The starting design is a 112-residue nanobody (VHH) against an SseB protein N-terminal domain-containing protein from Desulfuromonas, possibly one domain of it. All structures and binding effects here come from computation, not measurement.

Target: MTELDQALADYIEDEQKQGAFYDLVLNTKFYIPVYDEDKENVGKKDIQKDDSIEPVILESEGNHYLMMFENEERLSGWAKEQVSFVVLPGFVIVQMTPEKLYWAMNMGTDYQKQFVPEEISWLKDVVQQNLDEQEGAGEE

Starting binder: EVQLVESGGGLVQAGGSLRLSCVASGITVETRALAWYRQPPGNERDWVATIFYQILLYADSVKGRFTVSRDNAKNTLYLQMNSLEPEDTATYYCWDVKSRIWGQGTLVTVSS

Here is the predicted structure of the unmutated complex.
């Protein structure tokens, strides 16, 4: 059981714990499976400008899900094998998530959660407000 | 002020290809999460693809057929659309995740 697992369990029992849960989500580094044509050299991919990194998006009943896992063990357990991945913090994942996309966190564990687009849209507002404050200090 | 201007739409036969462009001003495409959406006639806007640095996300319906890319020197986002189907008929929009600014759209019509 991780700190994030405990925060999810607490939030399920008490809606007033949602702030603590979502703060952890934004600051957790997630292992995100990626498509990799080189099946002999699976492993961690770096977010470098020269490489194309394509996260796995699964479709179920017309919805698109970005898969994310708190650690490599959970990712490998879900995939049933070693797969290539990228490691990104939740606040980066929020910035890149389009409208109407779902997240599927820690699938195949007792601590799995699907995030609906409305939750993610709210998280985007939180993250964008923080980014606006930071960009007021510099150019990007 | 952020402005996004799409172009490259038109009429194409099924199985054909088009490349859409989105020229940005007021932002730098190199550092922004930018997305393509499409709105089929009489329907809601649907997500198509997103680019953020080297991370590329695709809707299942376009994966393997569409490629999102950018040219940082021209501050331009692209959508290469191959193996087009009539179901790809839509107005295509580019979108800046941070500013939530849409472009004006460019119409793609795929005839059978």
């Amino acid at each position: 059981m991780t700190e994030l697992d405990q925060a999810l369990a607490d939030y399920i029992e008490d809606e007033q714990k949602q702030g603590a849960f979502y703060d952890l989500v934004l600051n957790t580094k997630f292992y995100i499976p990626v498509y990799d044509e080189d099946k002999e050299n699976v492993g961690k991919k770096d977010i470098q400008k020269d490489d194309s990194i394509e996260p796995v998006i699964l479709e179920s009943e017309g919805n698109h899900y970005l898969m994310m896992f708190e650690n490599e063990e959970r990712l490998s357990g879900w995939a049933k094998e070693q797969v290539s991945f990228v490691v990104l913090p939740g606040f980066v994942i929020v910035q890149m998530t389009p409208e109407k996309l779902y997240w599927a966190m820690n699938m195949g564990t007792d601590y799995q959660k699907q995030f609906v687009p409305e939750e993610i849209s709210w998280l985007k507002d939180v993250v964008q407000q923080n980014l606006d404050e930071q960009e007021g200090a510099g150019e990007e | 002020e952020v402005q996004l201007v799409e172009s490259g739409g038109g009429l194409v036969q099924a199985g054909g290809s088009l490349r859409l462009s989105c020229v940005a001003s007021g932002i730098t495409v190199e550092t922004r999460a930018l997305a393509w959406y499409r709105q089929p006639p009489g329907n809601e806007r649907d997500w198509v693809a997103t680019i953020f640095y080297q991370i590329l996300l695709y809707a299942d319906s376009v994966k393997g057929r569409f490629t999102v890319s950018r040219d940082n020197a021209k501050n331009t986002l692209y959508l290469q659309m191959n193996s087009l189907e009539p179901e790809d008929t839509a107005t295509y929009y580019c979108w800046d995740v941070k500013s939530r600014i849409w472009g004006q759209g460019t119409l793609v019509t795929v005839s059978s």

Numbering runs sequentially along each chain, not by an antibody scheme. The binder's CDR2 pairs its backbone with target Ile53 and lies against a hydrophobic patch that includes Ile47, Pro55, Val92 and Met96. Binder framework residues Tyr37 and Trp47 meet the target loop around Pro98 and Glu99. In CDR3, Lys98 and Arg100 form salt bridges with the target's helical Glu135 and Asp125, respectively. Each trial modifies the baseline, the best design so far, and is compared with it.

## Trial 1

The binder takes Ala33Leu, Phe52Ile and Leu56Val. Ala33, in CDR1, grazes target Gln95 and Met96. In CDR2, Phe52 rests on target Val92 and Met96, and Leu56 pairs backbones with target Ile53.

Per the model, binding moves neither up nor down appreciably, and the baseline stays. Leu33 settles against target Gln95 and Met96, while Ile52 nearly loses touch, so gain and loss may cancel. Val56 keeps the backbone pairing.

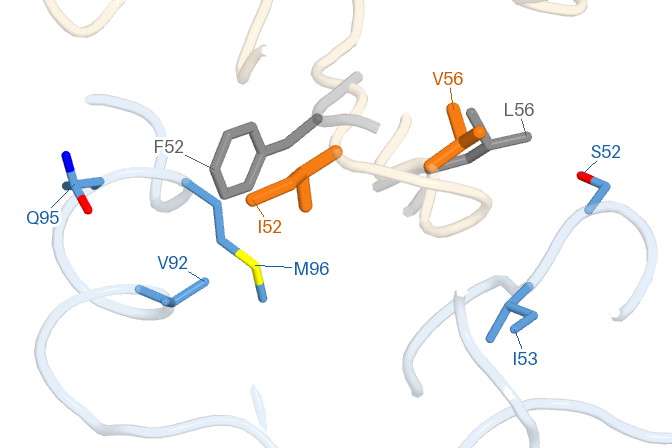
Leu56Val and Phe52Ile near target Ile53, Val92 and Met96, with old side chains gray, new ones orange and target residues blue. Throughout, dashed lines are the polar contacts of just the one model drawn; a bond that most other predictions lack is treated as absent in the text.

## Trial 2

The substitutions are Gln54Ser, Ile55Val and Lys98Arg. Gln54 touches target Asp51 and Ile53, Ile55 sits in the hydrophobic patch, and Lys98 meets target Gln128 and Glu135.

The predicted effect on binding is favorable, and all three enter the baseline. Ser54 adds hydrogen bonds to the backbone of target Ile47 and Asp50. Val55 keeps the patch except for target Leu88, while Arg98 retains the salt bridge and reaches target Leu131. A small hydroxyl plausibly suits the loop's exposed backbone, though no substitution is isolated.

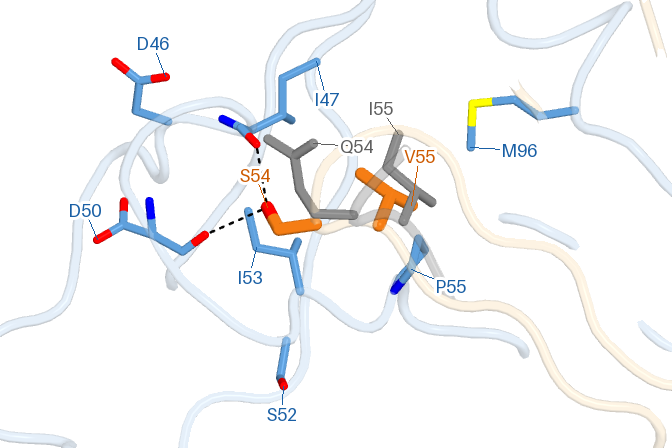
Gln54Ser and Ile55Val with target Ile47, Asp50, Ile53 and Pro55.

## Trial 3

Ser54Trp replaces the serine bonded to the target loop, and Arg98Val the arginine paired with target Glu135.

The computed binding verdict is much worsened, and the baseline stays. No reliable complex emerges. Tryptophan probably crowds the loop, and valine cannot form a salt bridge.

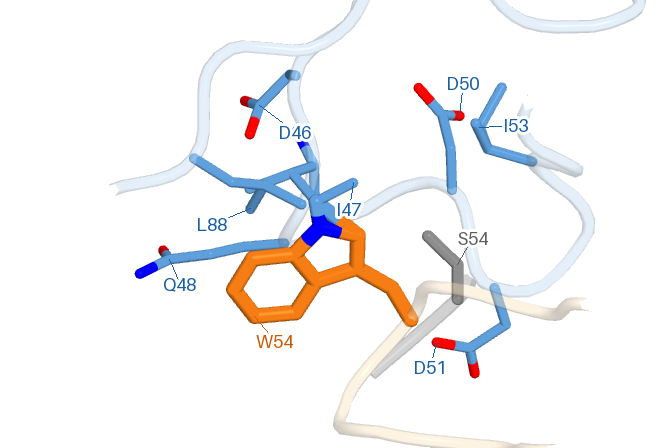
Ser54Trp beside target Ile47, Asp50 and Ile53.

## Trial 4

Tyr53Asn and Ser54Asp alter neighbors in CDR2. Tyr53 leans on target Ile47 and Gln48, while Ser54 bonds to the loop's backbone.

According to the prediction, the binder becomes far worse at holding the target, with no dependable placement. Neither substitution is kept. Asparagine offers less packing surface, and aspartate may be repelled by target Asp50 and Asp51.

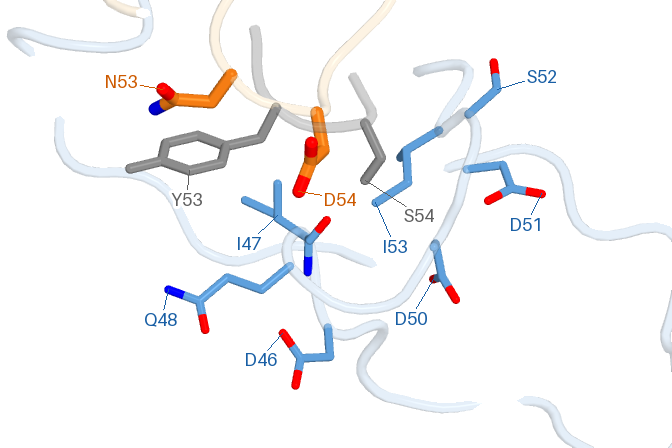
Ser54Asp and Tyr53Asn near target Ile47, Gln48, Asp50 and Asp51.

## Trial 5

This trial combines Ser54Tyr, at the target loop, with Val97Lys in CDR3, where valine touches target Gln95.

Modelled binding moves sharply downward, leaving the baseline unchanged. The binder's position is uncertain, but a ring may be too bulky at 54, and lysine may be costly to shield from water at 97.

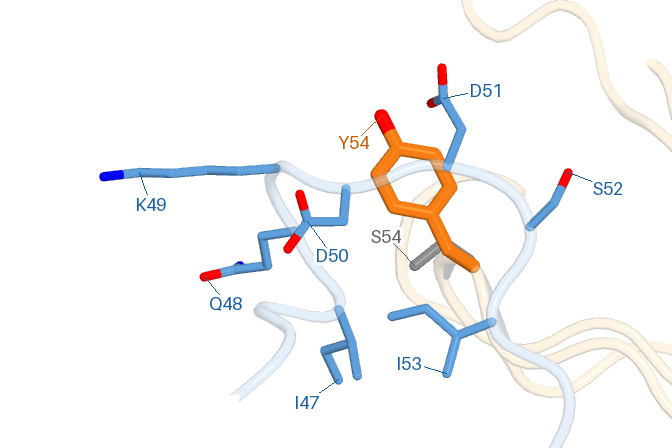
Ser54Tyr laid onto the baseline's pose, near target Ile47, Asp50 and Ile53.

## Trial 6

The binder takes Thr50Val in CDR2 and Arg100Lys in CDR3. Thr50 only brushes target Met96, and Arg100 lies against target Gln128 in this baseline.

The predicted effect on binding is strongly favorable, and both are carried forward. Val50 contacts target Met96 and Pro98, and the new lysine stays on target Gln128. Elsewhere, binder Asp46 gains a salt bridge with the target's own Lys100. Trading a hydroxyl for a methyl at 50 likely suits the nonpolar surroundings, although the credit belongs to the pair.

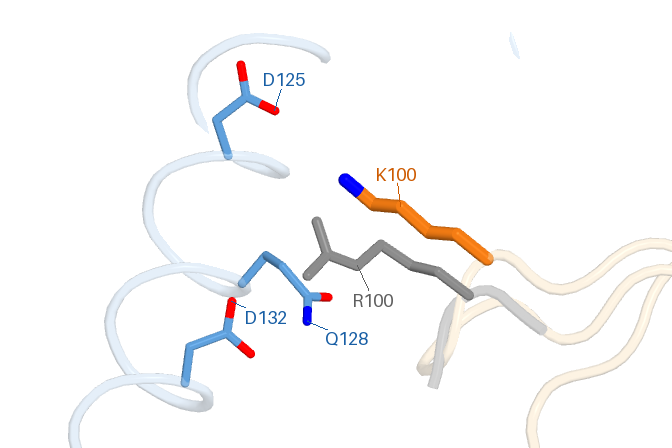
Arg100Lys with target Asp125, Gln128 and Asp132.

## Trial 7

Val97Thr and Arg98Leu change CDR3. Val97 touches target Gln95, while Arg98 rests on target Leu131 and now bridges to both Asp132 and Glu135.

The computed verdict is worsened binding, so the baseline stands. Thr97 hydrogen-bonds to the backbone of target Gln95, and Leu98 shifts to that residue too. Losing the salt bridges probably outweighs these gains.

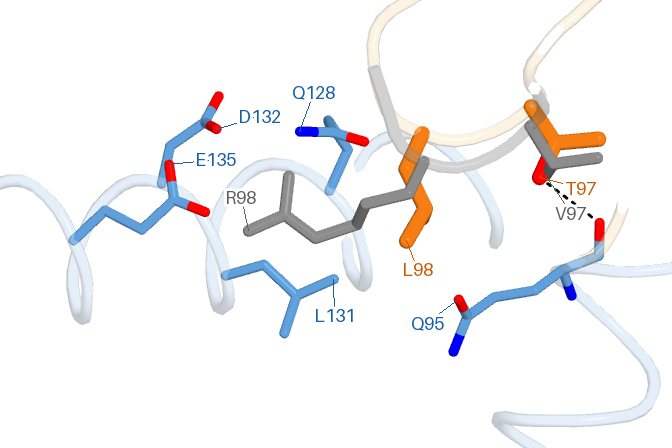
Arg98Leu and Val97Thr with target Gln95, Asp132 and Glu135.

## Trial 8

The substitutions are Ser54Phe and Tyr58Trp. Ser54 bonds to the target loop, and Tyr58, also in CDR2, lies against target Glu54.

The prediction makes this binder far worse at holding the target, and it is set aside. Trp58 adds a hydrogen bond to target Glu54. Phe54 keeps the backbone pairing and touches target Gln48, Lys49 and Asp50, but lacks serine's side-chain bonds. That loss may matter, as may the broken bridge from binder Arg98 to target Asp132.

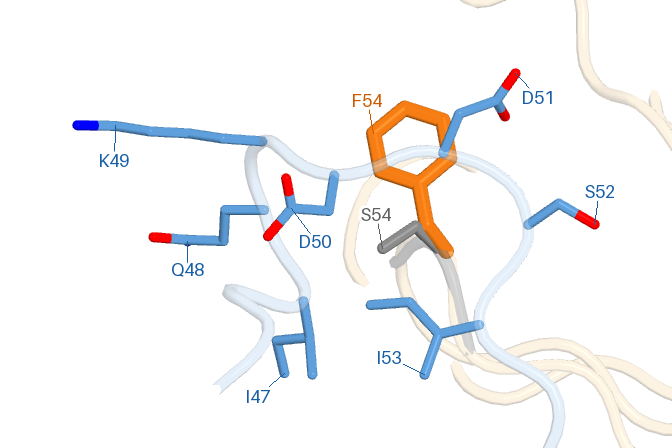
Ser54Phe beside target Gln48, Lys49 and Asp50.

## Trial 9

Phe52Ile comes with Leu56Gly. Phe52 covers target Ile47, Val92 and Met96, while Leu56 touches target Ser52 and pairs with Ile53.

Per the model, binding moves downward, and the baseline stays. Ile52 loses target Ile47, and binder Tyr37 leaves target Glu99. Gly56 retains the backbone bond, but its flexibility may loosen the strand.

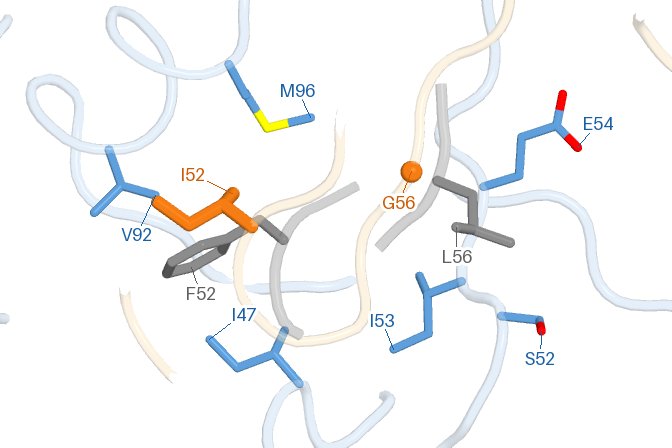
Leu56Gly and Phe52Ile with target Ile47, Ile53, Val92 and Met96.

## Trial 10

Val50Phe changes the contact with target Met96 and Pro98, and Arg98Val the partner of target Asp132 and Glu135.

The predicted effect on binding is strongly unfavorable, and neither is kept. With no trustworthy structure, crowding at 50 and lost charge pairing at 98 are only plausible causes.

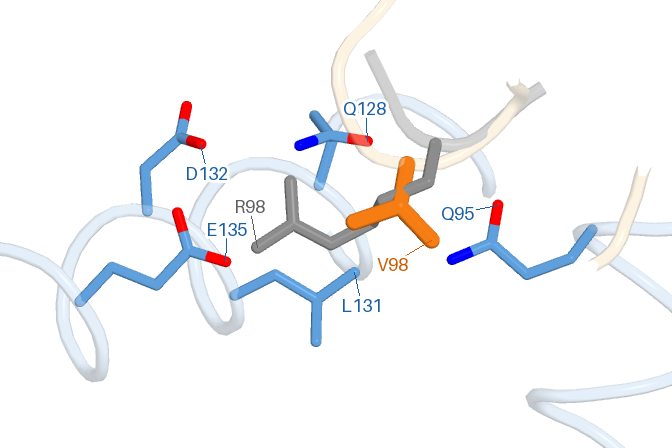
Arg98Val near target Leu131, Asp132 and Glu135.

## Trial 11

The binder takes Tyr53Phe, Leu56Asp and Tyr58Leu. On the target, the old residues meet Ile47 and Gln48, Ser52 and Ile53, and Glu54, respectively.

The modelled binding verdict is greatly worsened, and the baseline remains. The complex is unresolved. Aspartate beside an already acidic loop is one suspect, though either tyrosine could also be missed.

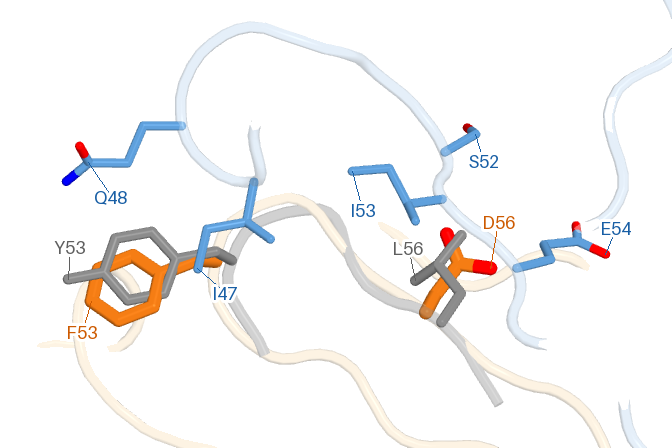
Tyr53Phe and Leu56Asp laid onto the baseline's pose, near target Ile47, Gln48, Ser52 and Glu54.

## Trial 12

Val50Thr, Ser54Gln and Arg98Lys restore starting residues. Val50 touches target Met96 and Pro98, Ser54 bonds to the loop, and Arg98 bridges to target Asp132 and Glu135.

According to the prediction, the binder holds the target far less well, so the baseline stays. Thr50 hardly reaches target Met96, Gln54 lacks serine's side-chain bonds, and Lys98 keeps only target Glu135. The losses probably add up.

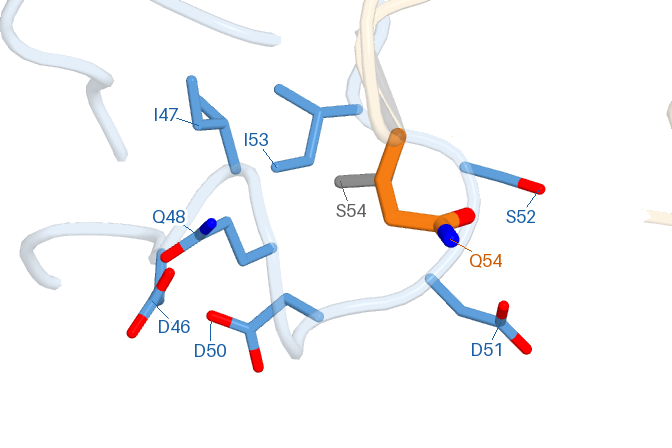
Ser54Gln with target Ile47, Asp50 and Ile53.

## Trial 13

The substitutions are Phe52Leu, Leu56Ala and Leu57Tyr. Phe52 sits on the hydrophobic patch, Leu56 along target Ser52 and Ile53, and Leu57 against target Pro55.

Computed binding moves steeply downward, and none is kept. No convincing arrangement is found. Smaller residues at 52 and 56 may leave gaps, while tyrosine may overfill 57.

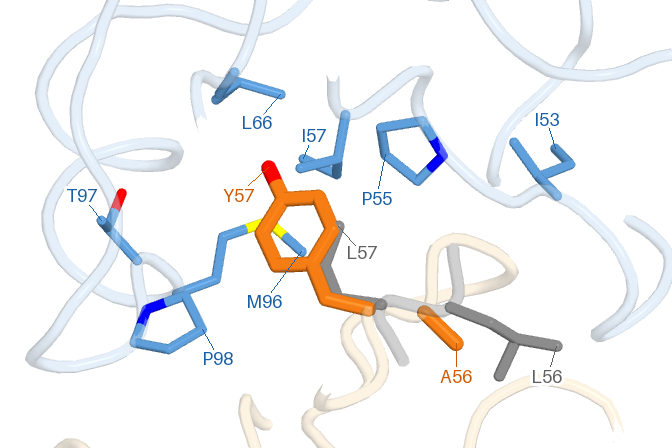
Leu57Tyr and Leu56Ala near target Ile53, Pro55 and Met96.

## Trial 14

Phe52Asp and Tyr53Glu replace rings that together cover target Ile47, Gln48, Val92 and Met96.

The expected effect on binding is highly unfavorable, and the baseline stands. The binder cannot be placed reliably. Burying carboxylates against hydrophobic residues, near an acidic loop, is likely costly.

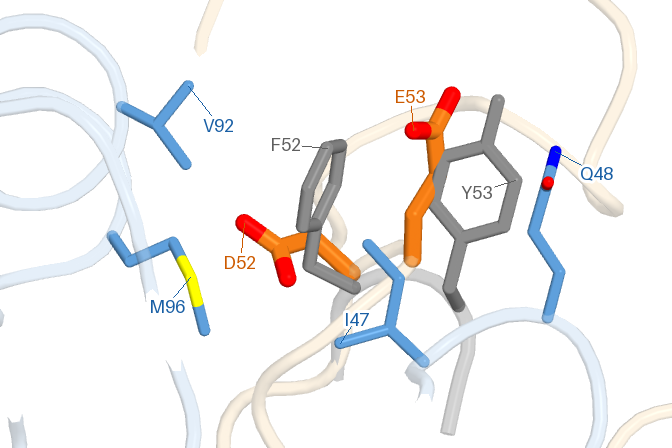
Phe52Asp and Tyr53Glu laid onto the baseline's pose, with target Ile47, Gln48, Val92 and Met96.

## Trial 15

Val50Leu, Tyr53Trp and Ser54Lys come together. The old residues meet target Met96 and Pro98, Ile47 and Gln48, and the loop backbone, respectively.

The predicted binding verdict is much worsened, and the baseline stays. No settled pose results. Every side chain grows, so crowding may override any attraction between lysine and the acidic loop.

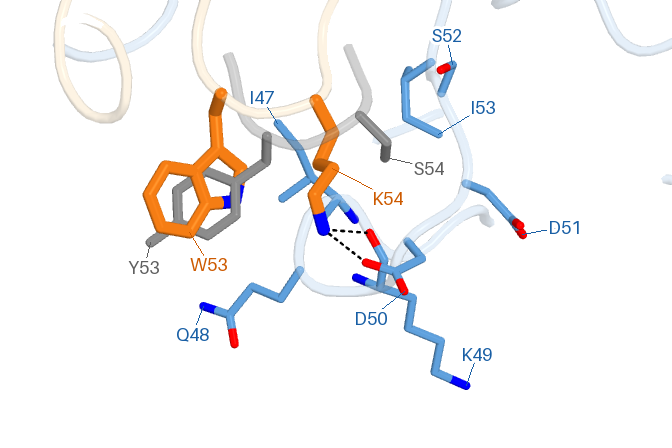
Ser54Lys and Tyr53Trp near target Ile47, Gln48, Asp50 and Asp51.

## Trial 16

The binder takes Tyr53His, Ser54Phe and Leu56Asn, at positions lining the target loop from Ile47 to Ile53.

In the model, it becomes far worse at holding the target and is dropped. Asn56 gains a hydrogen bond to target Ser52, but His53 has no lasting contact and Phe54 loses the bonds to target Ile47 and Asp50. A looser grip on the loop is the likely cause.

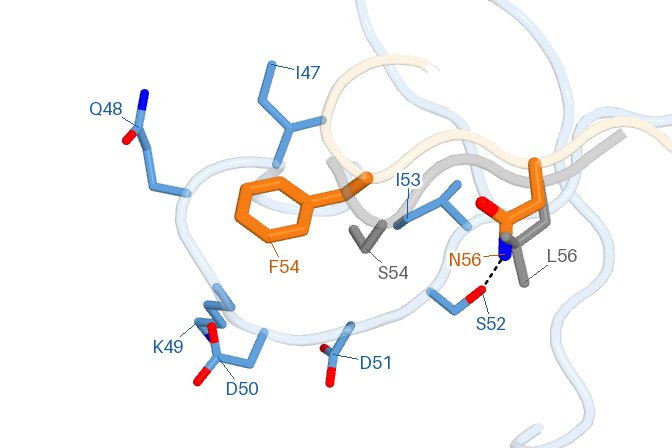
Ser54Phe and Leu56Asn with target Ile47, Ser52 and Ile53.

## Trial 17

The substitutions are Ser54Gln, Val55Leu and Arg98Lys. Ser54 bonds to the target's loop, Val55 sits in its hydrophobic patch, and Arg98 pairs with its helical acids.

Per the model, binding moves downward, and the baseline remains. Leu55 keeps valine's partners, but Gln54 lacks the hydroxyl's bonds and Lys98 makes no consistent contact. The drop is milder than in trial 12, suggesting that Val50 helps, although position 55 also differs.

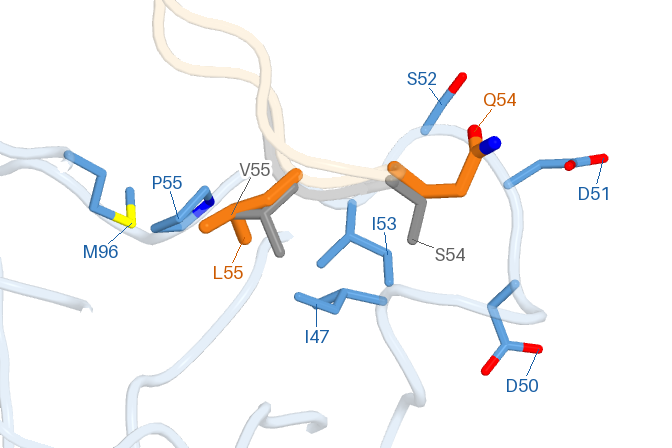
Ser54Gln and Val55Leu with target Ile47, Asp50, Pro55 and Met96.

## Trial 18

Phe52Tyr comes with Leu56Ile. Phe52 contacts target Ile47, Val92 and Met96, and Leu56 meets target Ser52 and Ile53.

The predicted effect on binding is favorable, and both enter the baseline. Tyr52 keeps the same partners, Ile56 keeps the backbone bond but leaves target Ser52, and binder Leu57 gains target Met96. These small shifts do not clearly explain the gain, though beta-branched isoleucine may steady the strand.

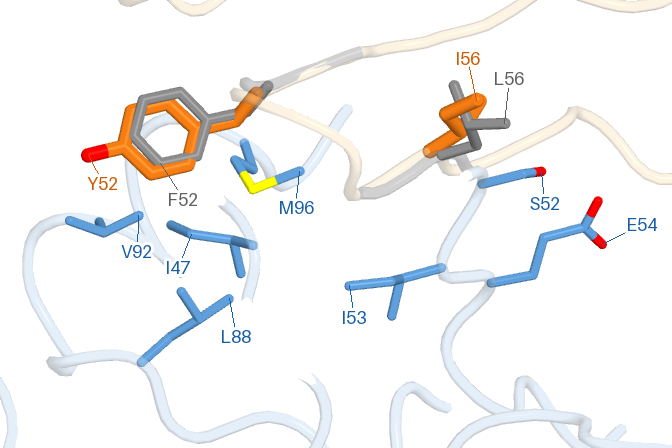
Phe52Tyr and Leu56Ile with target Ile47, Ile53, Val92 and Met96.

## The overall best design

Trial 18 gives the best design, predicted to bind far better than the start. It carries Thr50Val, Phe52Tyr, Gln54Ser, Ile55Val, Leu56Ile, Lys98Arg and Arg100Lys.

Final binder: EVQLVESGGGLVQAGGSLRLSCVASGITVETRALAWYRQPPGNERDWVAVIYYSVILYADSVKGRFTVSRDNAKNTLYLQMNSLEPEDTATYYCWDVRSKIWGQGTLVTVSS

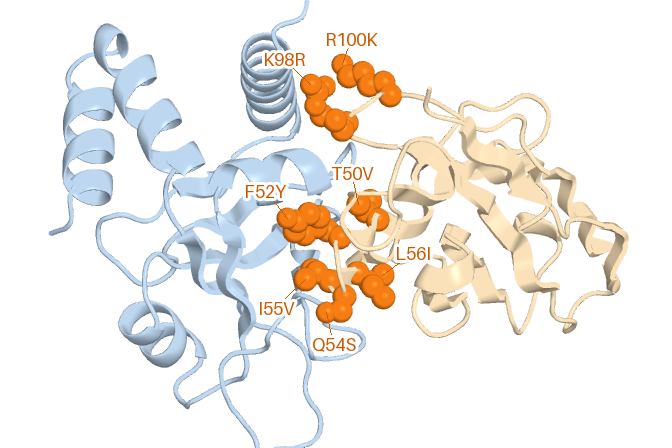
The whole final complex, with the target pale blue, the binder pale orange and side chains that differ from the start as orange spheres.

## What this target wants

The predictions favor a CDR2 that pairs its backbone with target Ile53 and covers the adjoining hydrophobic patch. On the binder, that means compact valines at 50 and 55, aromatic rings at 52 and 53, and aliphatic side chains at 56 and 57. At 54 they favor serine, whose hydroxyl can bond to the target loop's backbone. In CDR3 they favor Arg98 reaching target Asp132 and Glu135, flanked by binder Val97 and Lys100. Framework Tyr37, Asp46 and Trp47 add support along target Pro98 to Lys100.

The predictions disfavor designs with bulky residues at binder positions 50 or 54, acids in CDR2 facing the patch or the acidic loop, glycine at 56, or an uncharged residue at 98. Since substitutions always come in groups here, each single-position preference remains an inference.